Researcher: The target is acylphosphatase from Cognatishimia: MSLSVEARVTGRVQGVAYRNWTRSRARALGLTGWVRNDVSGAVIAHLEGDKKTVHQMVEELWSGPGAASVRDVQHRAISQDHTSTHFEIID

The starting design is an antibody Fv: VH: QVQLVQSGAEVKKPGSSVKVSCKASGYIFSRGVISWVRQAPGQGLEWMGRISVYIDYANYAQKFQGRVTITADKSTSTAYMELSSLRSEDTAVYYCARMKLGKSGSFALDYWGQGTTVTVSS VL: QSVLTQPPSASGTPGQRVTISCSGSSSNFGGLYINWYQQLPGTAPKLLIYDNNKRARGVPDRFSGSKSGTSASLAISGLQSEDEADYYCAAWDTSDQVYVFGGGIKLTVL

This is the structural model for those sequences.
């Protein structure tokens, strides 16, 4: 089963290699989508792939790279992004 | 001081169901993950499944798919495991355990309940 | 699904170092993060080592873990009589979305 999720990660999550970690981890899991910094200081990710694997990625977002201090992870199901064929940092 | 306290021992007949509870304290239950692991007499540990309370989603070992249901009640910080169509081979100690979600899939069961003995006999 | 294989038993004498093993297939073992659990007789399992080589809170430094190739090891130095227990390796299998235990190894302290 396929799932697309938007995740919003808050805390000390910019400038700590969070986006690089997210891309590397999502690619290792075979997910497509993207990750970007938001002007609010949050990190926003769109995750698409196998439902169980997307859920694992959302769970892992609470950890992030060692330099990150995650305060919260909000997530919601979204419409599938038919244009995403890889996982990339966008900004 | 994370604690997981399970319901008491049960004696069941073949064909019936059992529902074991696991009450959690000492951490934010609604963000956590609870696994269920069983151990038949003289045997090793066998993972049955888990619930991510945060996502409200359960996944099960293939062996138990269709017979096991794992649920959680956020208001009481309690996870449940129900196993149906019991057979004598289901006689075991059933444990709940908190699954610590590490990066890159480094998932570990860091706190365990005391275990619940379920005996299935005719 | 990943399979983790352990010998059924091992033994050692007090004060010595013992190493117990866990192995898997060459095709997927390298991607696993191995955890180790101790189960004393009549008790629930206890996490000793996670993420291949990290000690859980409160675990003495005489317990150490390592992983190389298709094998992982738990080493116990300064062996004590209270170390007599069953030891399980385990890992999360991302491909199948399941947690896998090895068969366990009974350590006897002679």
């Amino acid at each position: 089963m396929s799932l697309s999720v938007e995740a919003r990660v808050t805390g000390r999550v910019q400038g700590v290699a969070y986006r690089n970690w997210t891309r590397s981890r999502a690619r290792a899991l075979g997910l497509t989508g993207w990750v970007r910094n938001d002007v609010s200081g949050a990190v926003i990710a769109h995750l698409e792939g196998d439902k169980k694997t997307v859920h694992q990625m959302v769970e892992e977002l609470w950890s992030g790279p060692g330099a990150a201090s995650v305060r919260d992870v909000q997530h919601r199901a979204i419409s599938q992004d038919h244009t995403s064929t890889h996982f990339e940092i966008i900004d | 001081q994370v604690q997981l306290v399970q319901s008491g021992a049960e004696v069941k007949k073949p064909g019936s169901s059992v529902k074991v509870s696991c009450k959690a304290s000492g951490y934010i239950f609604s963000r956590g993950v609870i696994s269920w692991v069983r151990q038949a007499p003289g045997q090793g540990l066998e993972w049955m499944g888990r619930i991510s309370v945060y996502i409200d989603y359960a996944n099960y070992a293939q062996k138990f798919q269709g017979r096991v249901t794992i649920t959680a009640d956020k208001s009481t910080s309690t996870a449940y495991m129900e196993l149906s169509s019991l057979r004598s081979e289901d006689t075991a100690v059933y444990y709940c355990a908190r699954m610590k979600l590490g990066k890159s899939g480094s998932f570990a069961l860091d706190y365990w309940g005391q275990g619940t003995t379920v005996t299935v006999s005719s | 699904q990943s399979v983790l294989t352990q010998p059924p038993s091992a033994s050692g004498t007090p004060g010595q170092r013992v190493t117990i093993s866990c192995s898997g297939s060459s095709s997927n073992f390298g991607g696993l993060y191995i955890n180790w659990y101790q189960q004393l007789p009549g008790t629930a399992p206890k996490l000793l080592i996670y993420d291949n080589n990290k000690r859980a809170r409160g675990v003495p430094d005489r317990f150490s873990g390592s992983k190389s190739g298709t094998s992982a090891s738990l080493a116990i130095s300064g062996l004590q009589s209270e170390d007599e227990a069953d030891y399980y390796c385990a890992a999360w299998d991302t491909s199948d979305q399941v947690y896998v235990f090895g068969g366990g190894i009974k350590l006897t302290v002679l």

Modeller: All the structures and binding effects discussed here are computed predictions rather than measurements.

Researcher: The first step is H:Y54F in CDR-H2, numbering each chain sequentially, with H: and L: for the heavy and light chains and no prefix for the target. The tyrosine lies against V58, W62, V73 and H75, and hydrogen-bonds to H75 and the V73 backbone. How would you describe the edit's impact on binding?

Modeller: Positive, by prediction, so it becomes the running best. Phenylalanine keeps those neighbours, loses the bond to V73 and bonds to H75 through its own backbone. H:I55 also reaches H75, and H:K103 meets W21. This largely nonpolar patch may suit a ring with no hydroxyl to bury.

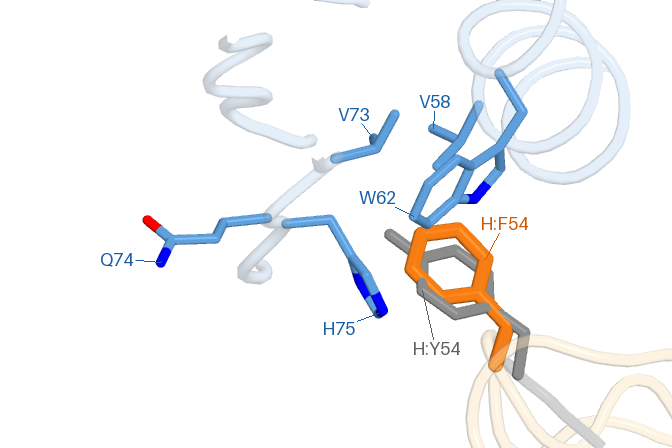
H:Y54F is shown with the old side chain gray, the new one orange, and target residues V58, W62, V73, Q74 and H75 blue. Dashes in these pictures mark polar contacts in a single prediction; the discussion ignores those that don't recur across predictions.

Researcher: H:F54W enlarges that ring among V58, W62, V73 and H75. Does this variant bind more tightly than the running best?

Modeller: No, predicted binding is weaker, so phenylalanine stays. Tryptophan touches the same residues but loses the backbone bond to H75. The H:R31 salt bridge to D72 also goes, as do the contacts of H:Y57 with K51 and H:K103 with W21. The extra bulk probably nudges neighbouring loops out of position.

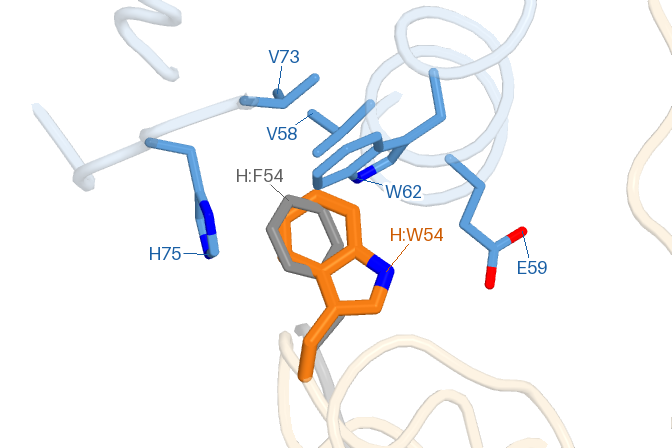
H:F54W is shown with target residues V58, E59, W62, V73 and H75.

Researcher: In CDR-L3, L:W92 hydrogen-bonds to Q56. What is your best estimate: does L:W92F strengthen, weaken or preserve binding?

Modeller: It weakens it greatly, by this estimate, and is dropped. No reliable bound structure emerges, so the new contacts are unknown. Phenylalanine lacks the indole NH that can donate a hydrogen bond to Q56, which is a plausible cause.

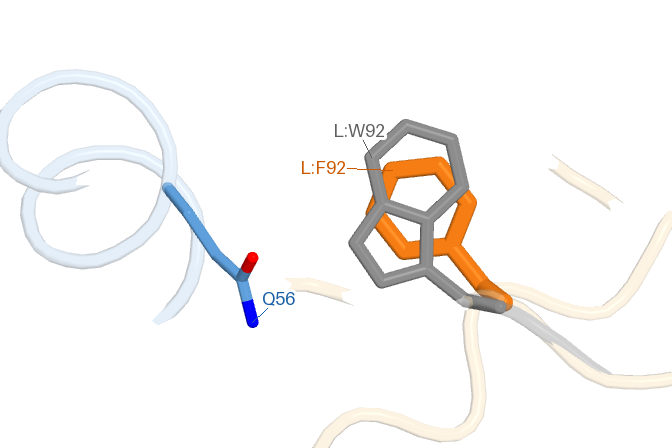
L:W92F is laid onto the earlier design's pose beside target residue Q56.

Researcher: Nearby, L:T94 both rests against Q56 and hydrogen-bonds to it. Real talk, is L:T94N bad news for binding?

Modeller: Yes, predicted binding suffers, and threonine stays. Asparagine keeps the hydrogen bond but not the packing. H:L101 shifts from E59 to E60, while H:I55 loses H75 and H:K103 loses W21. Threonine's compact, branched shape seems to supply a fit that polarity alone cannot.

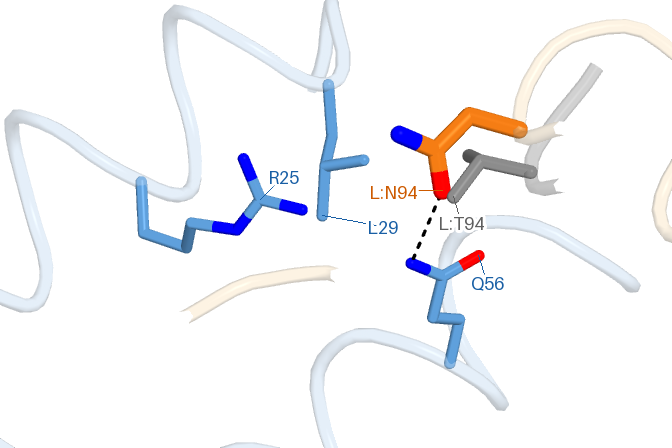
L:T94N is shown with target residues R25, L29 and Q56.

Researcher: H:F107N replaces a CDR-H3 ring that leans on Q56 and E60. Should this variant be considered a downgrade from the running best?

Modeller: Yes, a large predicted downgrade, so it is set aside. Its placement on the target is too uncertain to describe. A small polar amide presumably cannot cover the carbon stems of those helix side chains as the ring does.

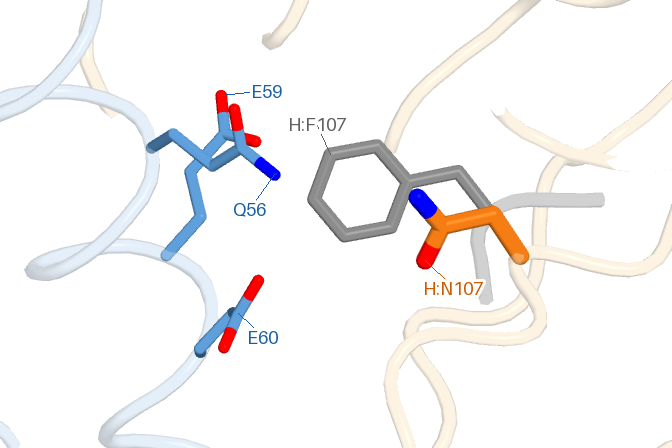
H:F107N is shown with target residues Q56, E59 and E60.

Researcher: H:R31, in CDR-H1, lies against W62 and forms a salt bridge with D72. Will the target be bound less tightly after H:R31E?

Modeller: Yes, less tightly in the prediction, so arginine remains. Glutamate still touches W62, but puts a negative charge close to D72. Exchanging attraction for repulsion probably contributes to the loss.

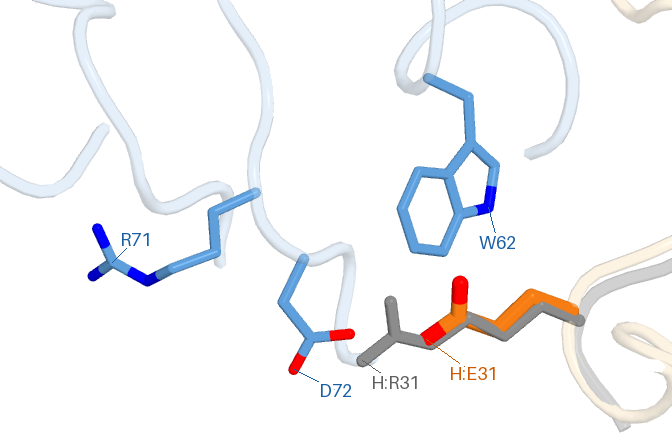
H:R31E is shown with target residues W62, R71 and D72.

Researcher: H:R31Y puts an aromatic ring in place of that same arginine by W62 and D72. How would you describe its impact?

Modeller: Strongly negative, the prediction says, and it is not kept. There is no dependable pose to inspect. Like glutamate, tyrosine cannot form the salt bridge with D72, though that does not explain why it fares even worse.

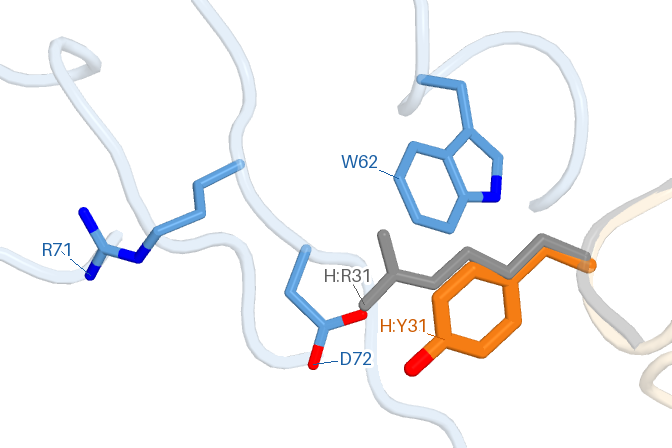
H:R31Y is laid onto the earlier design's pose with target residues W62, R71 and D72.

Researcher: This step pairs H:Y57W in CDR-H2 with H:L101K in CDR-H3. The tyrosine contacts K51, K52 and H55, while the leucine touches E59 and bonds through its backbone to S63. Does the pair bind more tightly than the running best?

Modeller: No, computed binding is far weaker, and neither edit is carried forward. The complex cannot be modelled with confidence. A bulkier ring or a partly buried charge could be responsible, but this step cannot separate them.

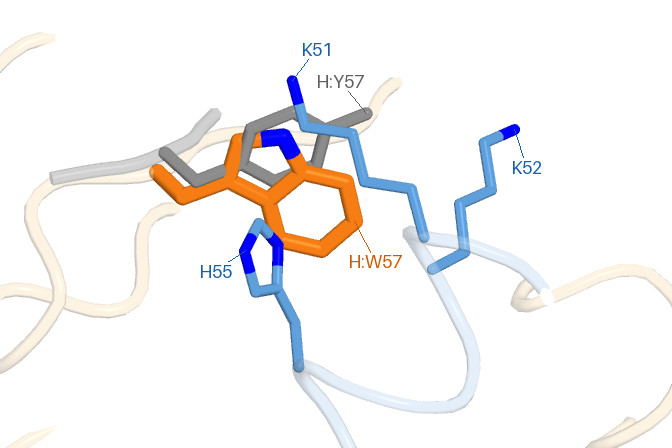
H:Y57W is shown with target residues K51, K52 and H55.

Researcher: Now H:R31Y accompanies H:Y57W, changing the arginine by W62 and D72 and the tyrosine by K51, K52 and H55. Do you estimate that this strengthens, weakens or preserves binding?

Modeller: It weakens it sharply, by this estimate, so the running best stands. H:Y31 touches W62 without the salt bridge, H:W57 keeps the same neighbours, and H:K103 loses W21. Since H:R31Y alone already carries a large predicted penalty, the tryptophan's own effect remains unknown.

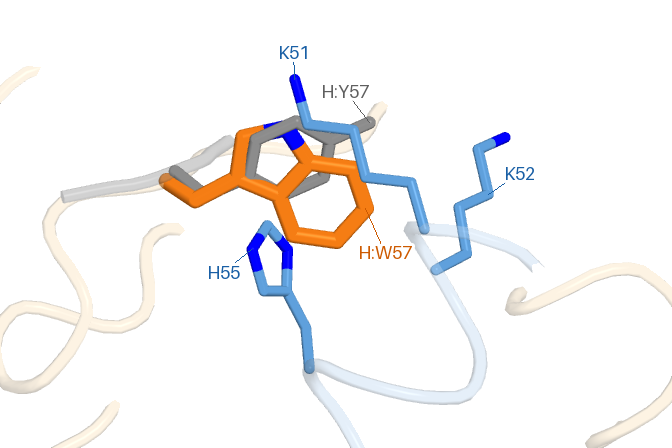
H:Y57W, from this pair of edits, is shown with target residues K51, K52 and H55.

Researcher: Next come H:I55L in CDR-H2 and L:D93I in CDR-L3. H:I55 sits against the target's H55, V58, E59 and H75, whereas L:D93 has no consistent target contact. Frankly, is the pair bad news for binding?

Modeller: No, good news: predicted binding rises, and both join the running best. H:L55 keeps the same partners, and L:I93 still makes no lasting contact. H:L101 gains E60, and H:K103 trades W21 for hydrogen bonds to the S63 and G64 backbones. Meanwhile H:Y57 loses K52, and H:S104 loses its backbone bond to R25. The loops may settle more favourably, but neither edit can be credited alone.

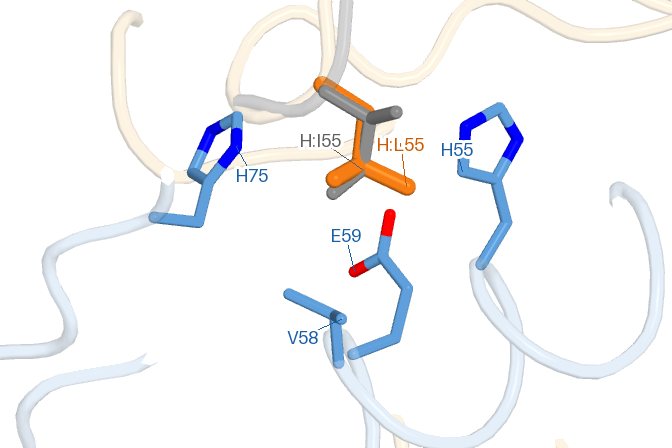
H:I55L is shown with target residues H55, V58, E59 and H75.

Researcher: H:G105, in CDR-H3, currently hydrogen-bonds through its backbone to Q56. Should H:G105L be considered a downgrade?

Modeller: No, a predicted upgrade, and the new running best. Leucine gives up that bond and nestles against R25 and E60. H:R31 adds packing with D72 but loses a bond to the R71 backbone, H:F54 gains E59, H:L101 exchanges E60 for W62, and H:K103 loses its bond to S63. The likely benefit is that leucine covers the nonpolar stems of charged helix residues, which glycine has no side chain to reach.

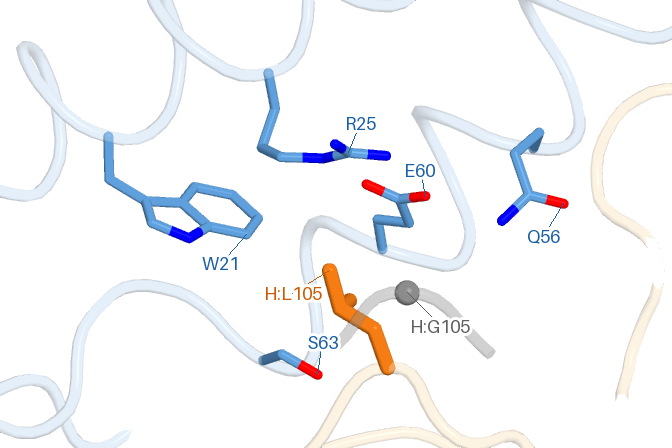
H:G105L is shown with target residues W21, R25, Q56, E60 and S63.

Researcher: Its neighbour H:S104 uses its backbone to hydrogen-bond to S63. Will the target be bound less tightly after H:S104T?

Modeller: No, about equally tightly as modelled, so serine stays. Threonine makes the same bond, although H:F107 loses touch with E60. A contact made by the backbone probably has little use for an added methyl group.

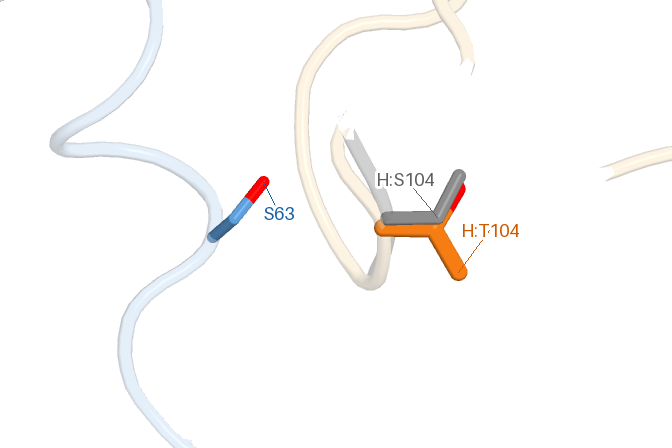
H:S104T is shown with target residue S63.

Researcher: H:F54 now contacts V58, E59, W62, V73 and H75, with its backbone bonded to H75. How would you describe the impact of H:F54L?

Modeller: Negative, by prediction, and phenylalanine is retained. Leucine holds only W62, though H:L55 picks up contact with H75. It appears that being hydrophobic is not enough here, and that spanning the patch takes a flat ring of suitable size.

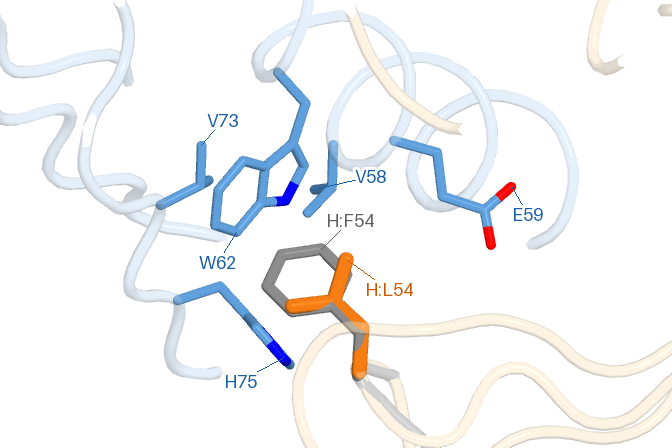
H:F54L is shown with target residues V58, E59, W62, V73 and H75.

Researcher: H:I28, in CDR-H1, has no persistent contact with the target. Does the H:I28T variant bind more tightly than the running best?

Modeller: No, predicted binding is essentially unchanged, and the edit is not adopted. Threonine does not engage the target either, and H:R31 loses its packing against D72. The position probably tolerates the swap because it lies outside the interface.

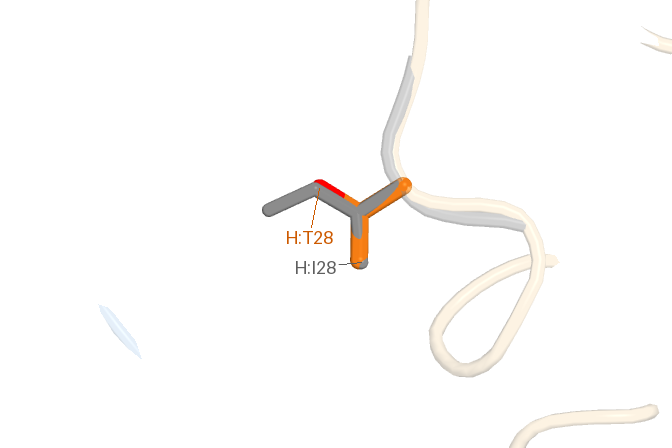
H:I28T is shown with no target residue close enough to be drawn.

Researcher: H:F107Y adds a hydroxyl to the CDR-H3 ring now resting on E59 and E60. What is your estimate: stronger, weaker or preserved binding?

Modeller: Much weaker, by this estimate, so phenylalanine stays. Tyrosine hydrogen-bonds to Q56 and E59 and still lies against E59, but leaves E60. H:S104 loses its bond to S63, and H:L105 loses R25. Accommodating the hydroxyl may displace the loop, costing more than the new bonds repay.

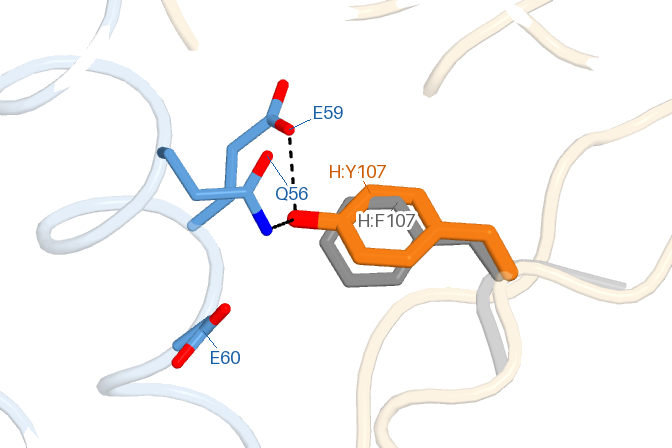
H:F107Y is shown with target residues Q56, E59 and E60.

Researcher: In CDR-H2, H:Y57 now touches K51 and H55. Plainly, is H:Y57L bad news for binding?

Modeller: No, the prediction is neutral news, and the running best is unchanged. Leucine keeps H55 and lets go of K51, suggesting that neither the ring nor the K51 contact adds much.

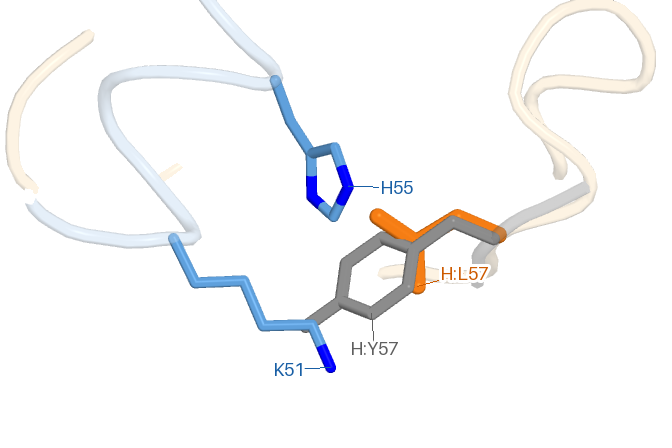
H:Y57L is shown with target residues K51 and H55.

Researcher: Which design is best overall?

Modeller: The one carrying H:Y54F, H:I55L, H:G105L and L:D93I. It is predicted to bind far better than the start, with a confidently modelled interface.

Its sequence is: VH: QVQLVQSGAEVKKPGSSVKVSCKASGYIFSRGVISWVRQAPGQGLEWMGRISVFLDYANYAQKFQGRVTITADKSTSTAYMELSSLRSEDTAVYYCARMKLGKSLSFALDYWGQGTTVTVSS VL: QSVLTQPPSASGTPGQRVTISCSGSSSNFGGLYINWYQQLPGTAPKLLIYDNNKRARGVPDRFSGSKSGTSASLAISGLQSEDEADYYCAAWITSDQVYVFGGGIKLTVL

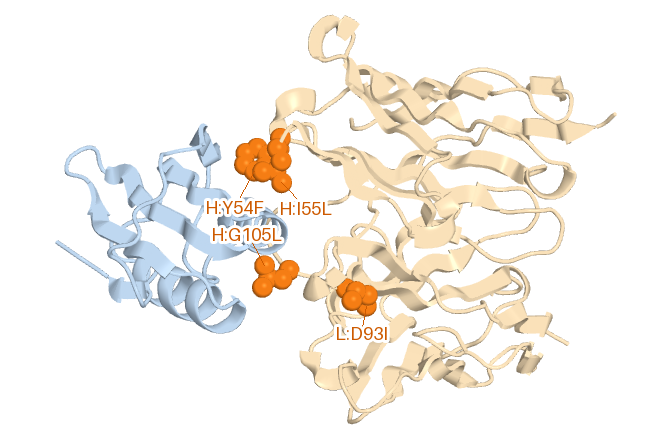
The whole final complex is shown with the target pale blue, the binder pale orange and the side chains that differ from the start as orange spheres.

Researcher: What does this target want from a binder?

Modeller: The predictions favor nonpolar side chains covering the helix from H55 to S63 and the adjacent strand. H:F54 spans V58, W62, V73 and H75 with a plain aromatic ring, H:F107 covers E59 and E60 with another, and H:L105 reaches between R25 and E60. H:L55 and H:L101 add packing, though their separate contributions are untested.

Around that core, they favor specific polar partners: a positive H:R31 for D72, and the hydrogen-bond donor L:W92 for Q56, with the compact L:T94 alongside. H:R50 and H:S52 pair with E59 in the model, but no step varies them.

The predictions argue against tyrosine, tryptophan or leucine in place of H:F54, polar groups at H:F107, removing the positive charge of H:R31, and disturbing the light chain's fit around Q56. H:I28, H:Y57 and H:S104 appear more forgiving, at least of the single edits tried. On this surface, an extra hydrogen bond seems a poor trade if it disrupts the surrounding packing.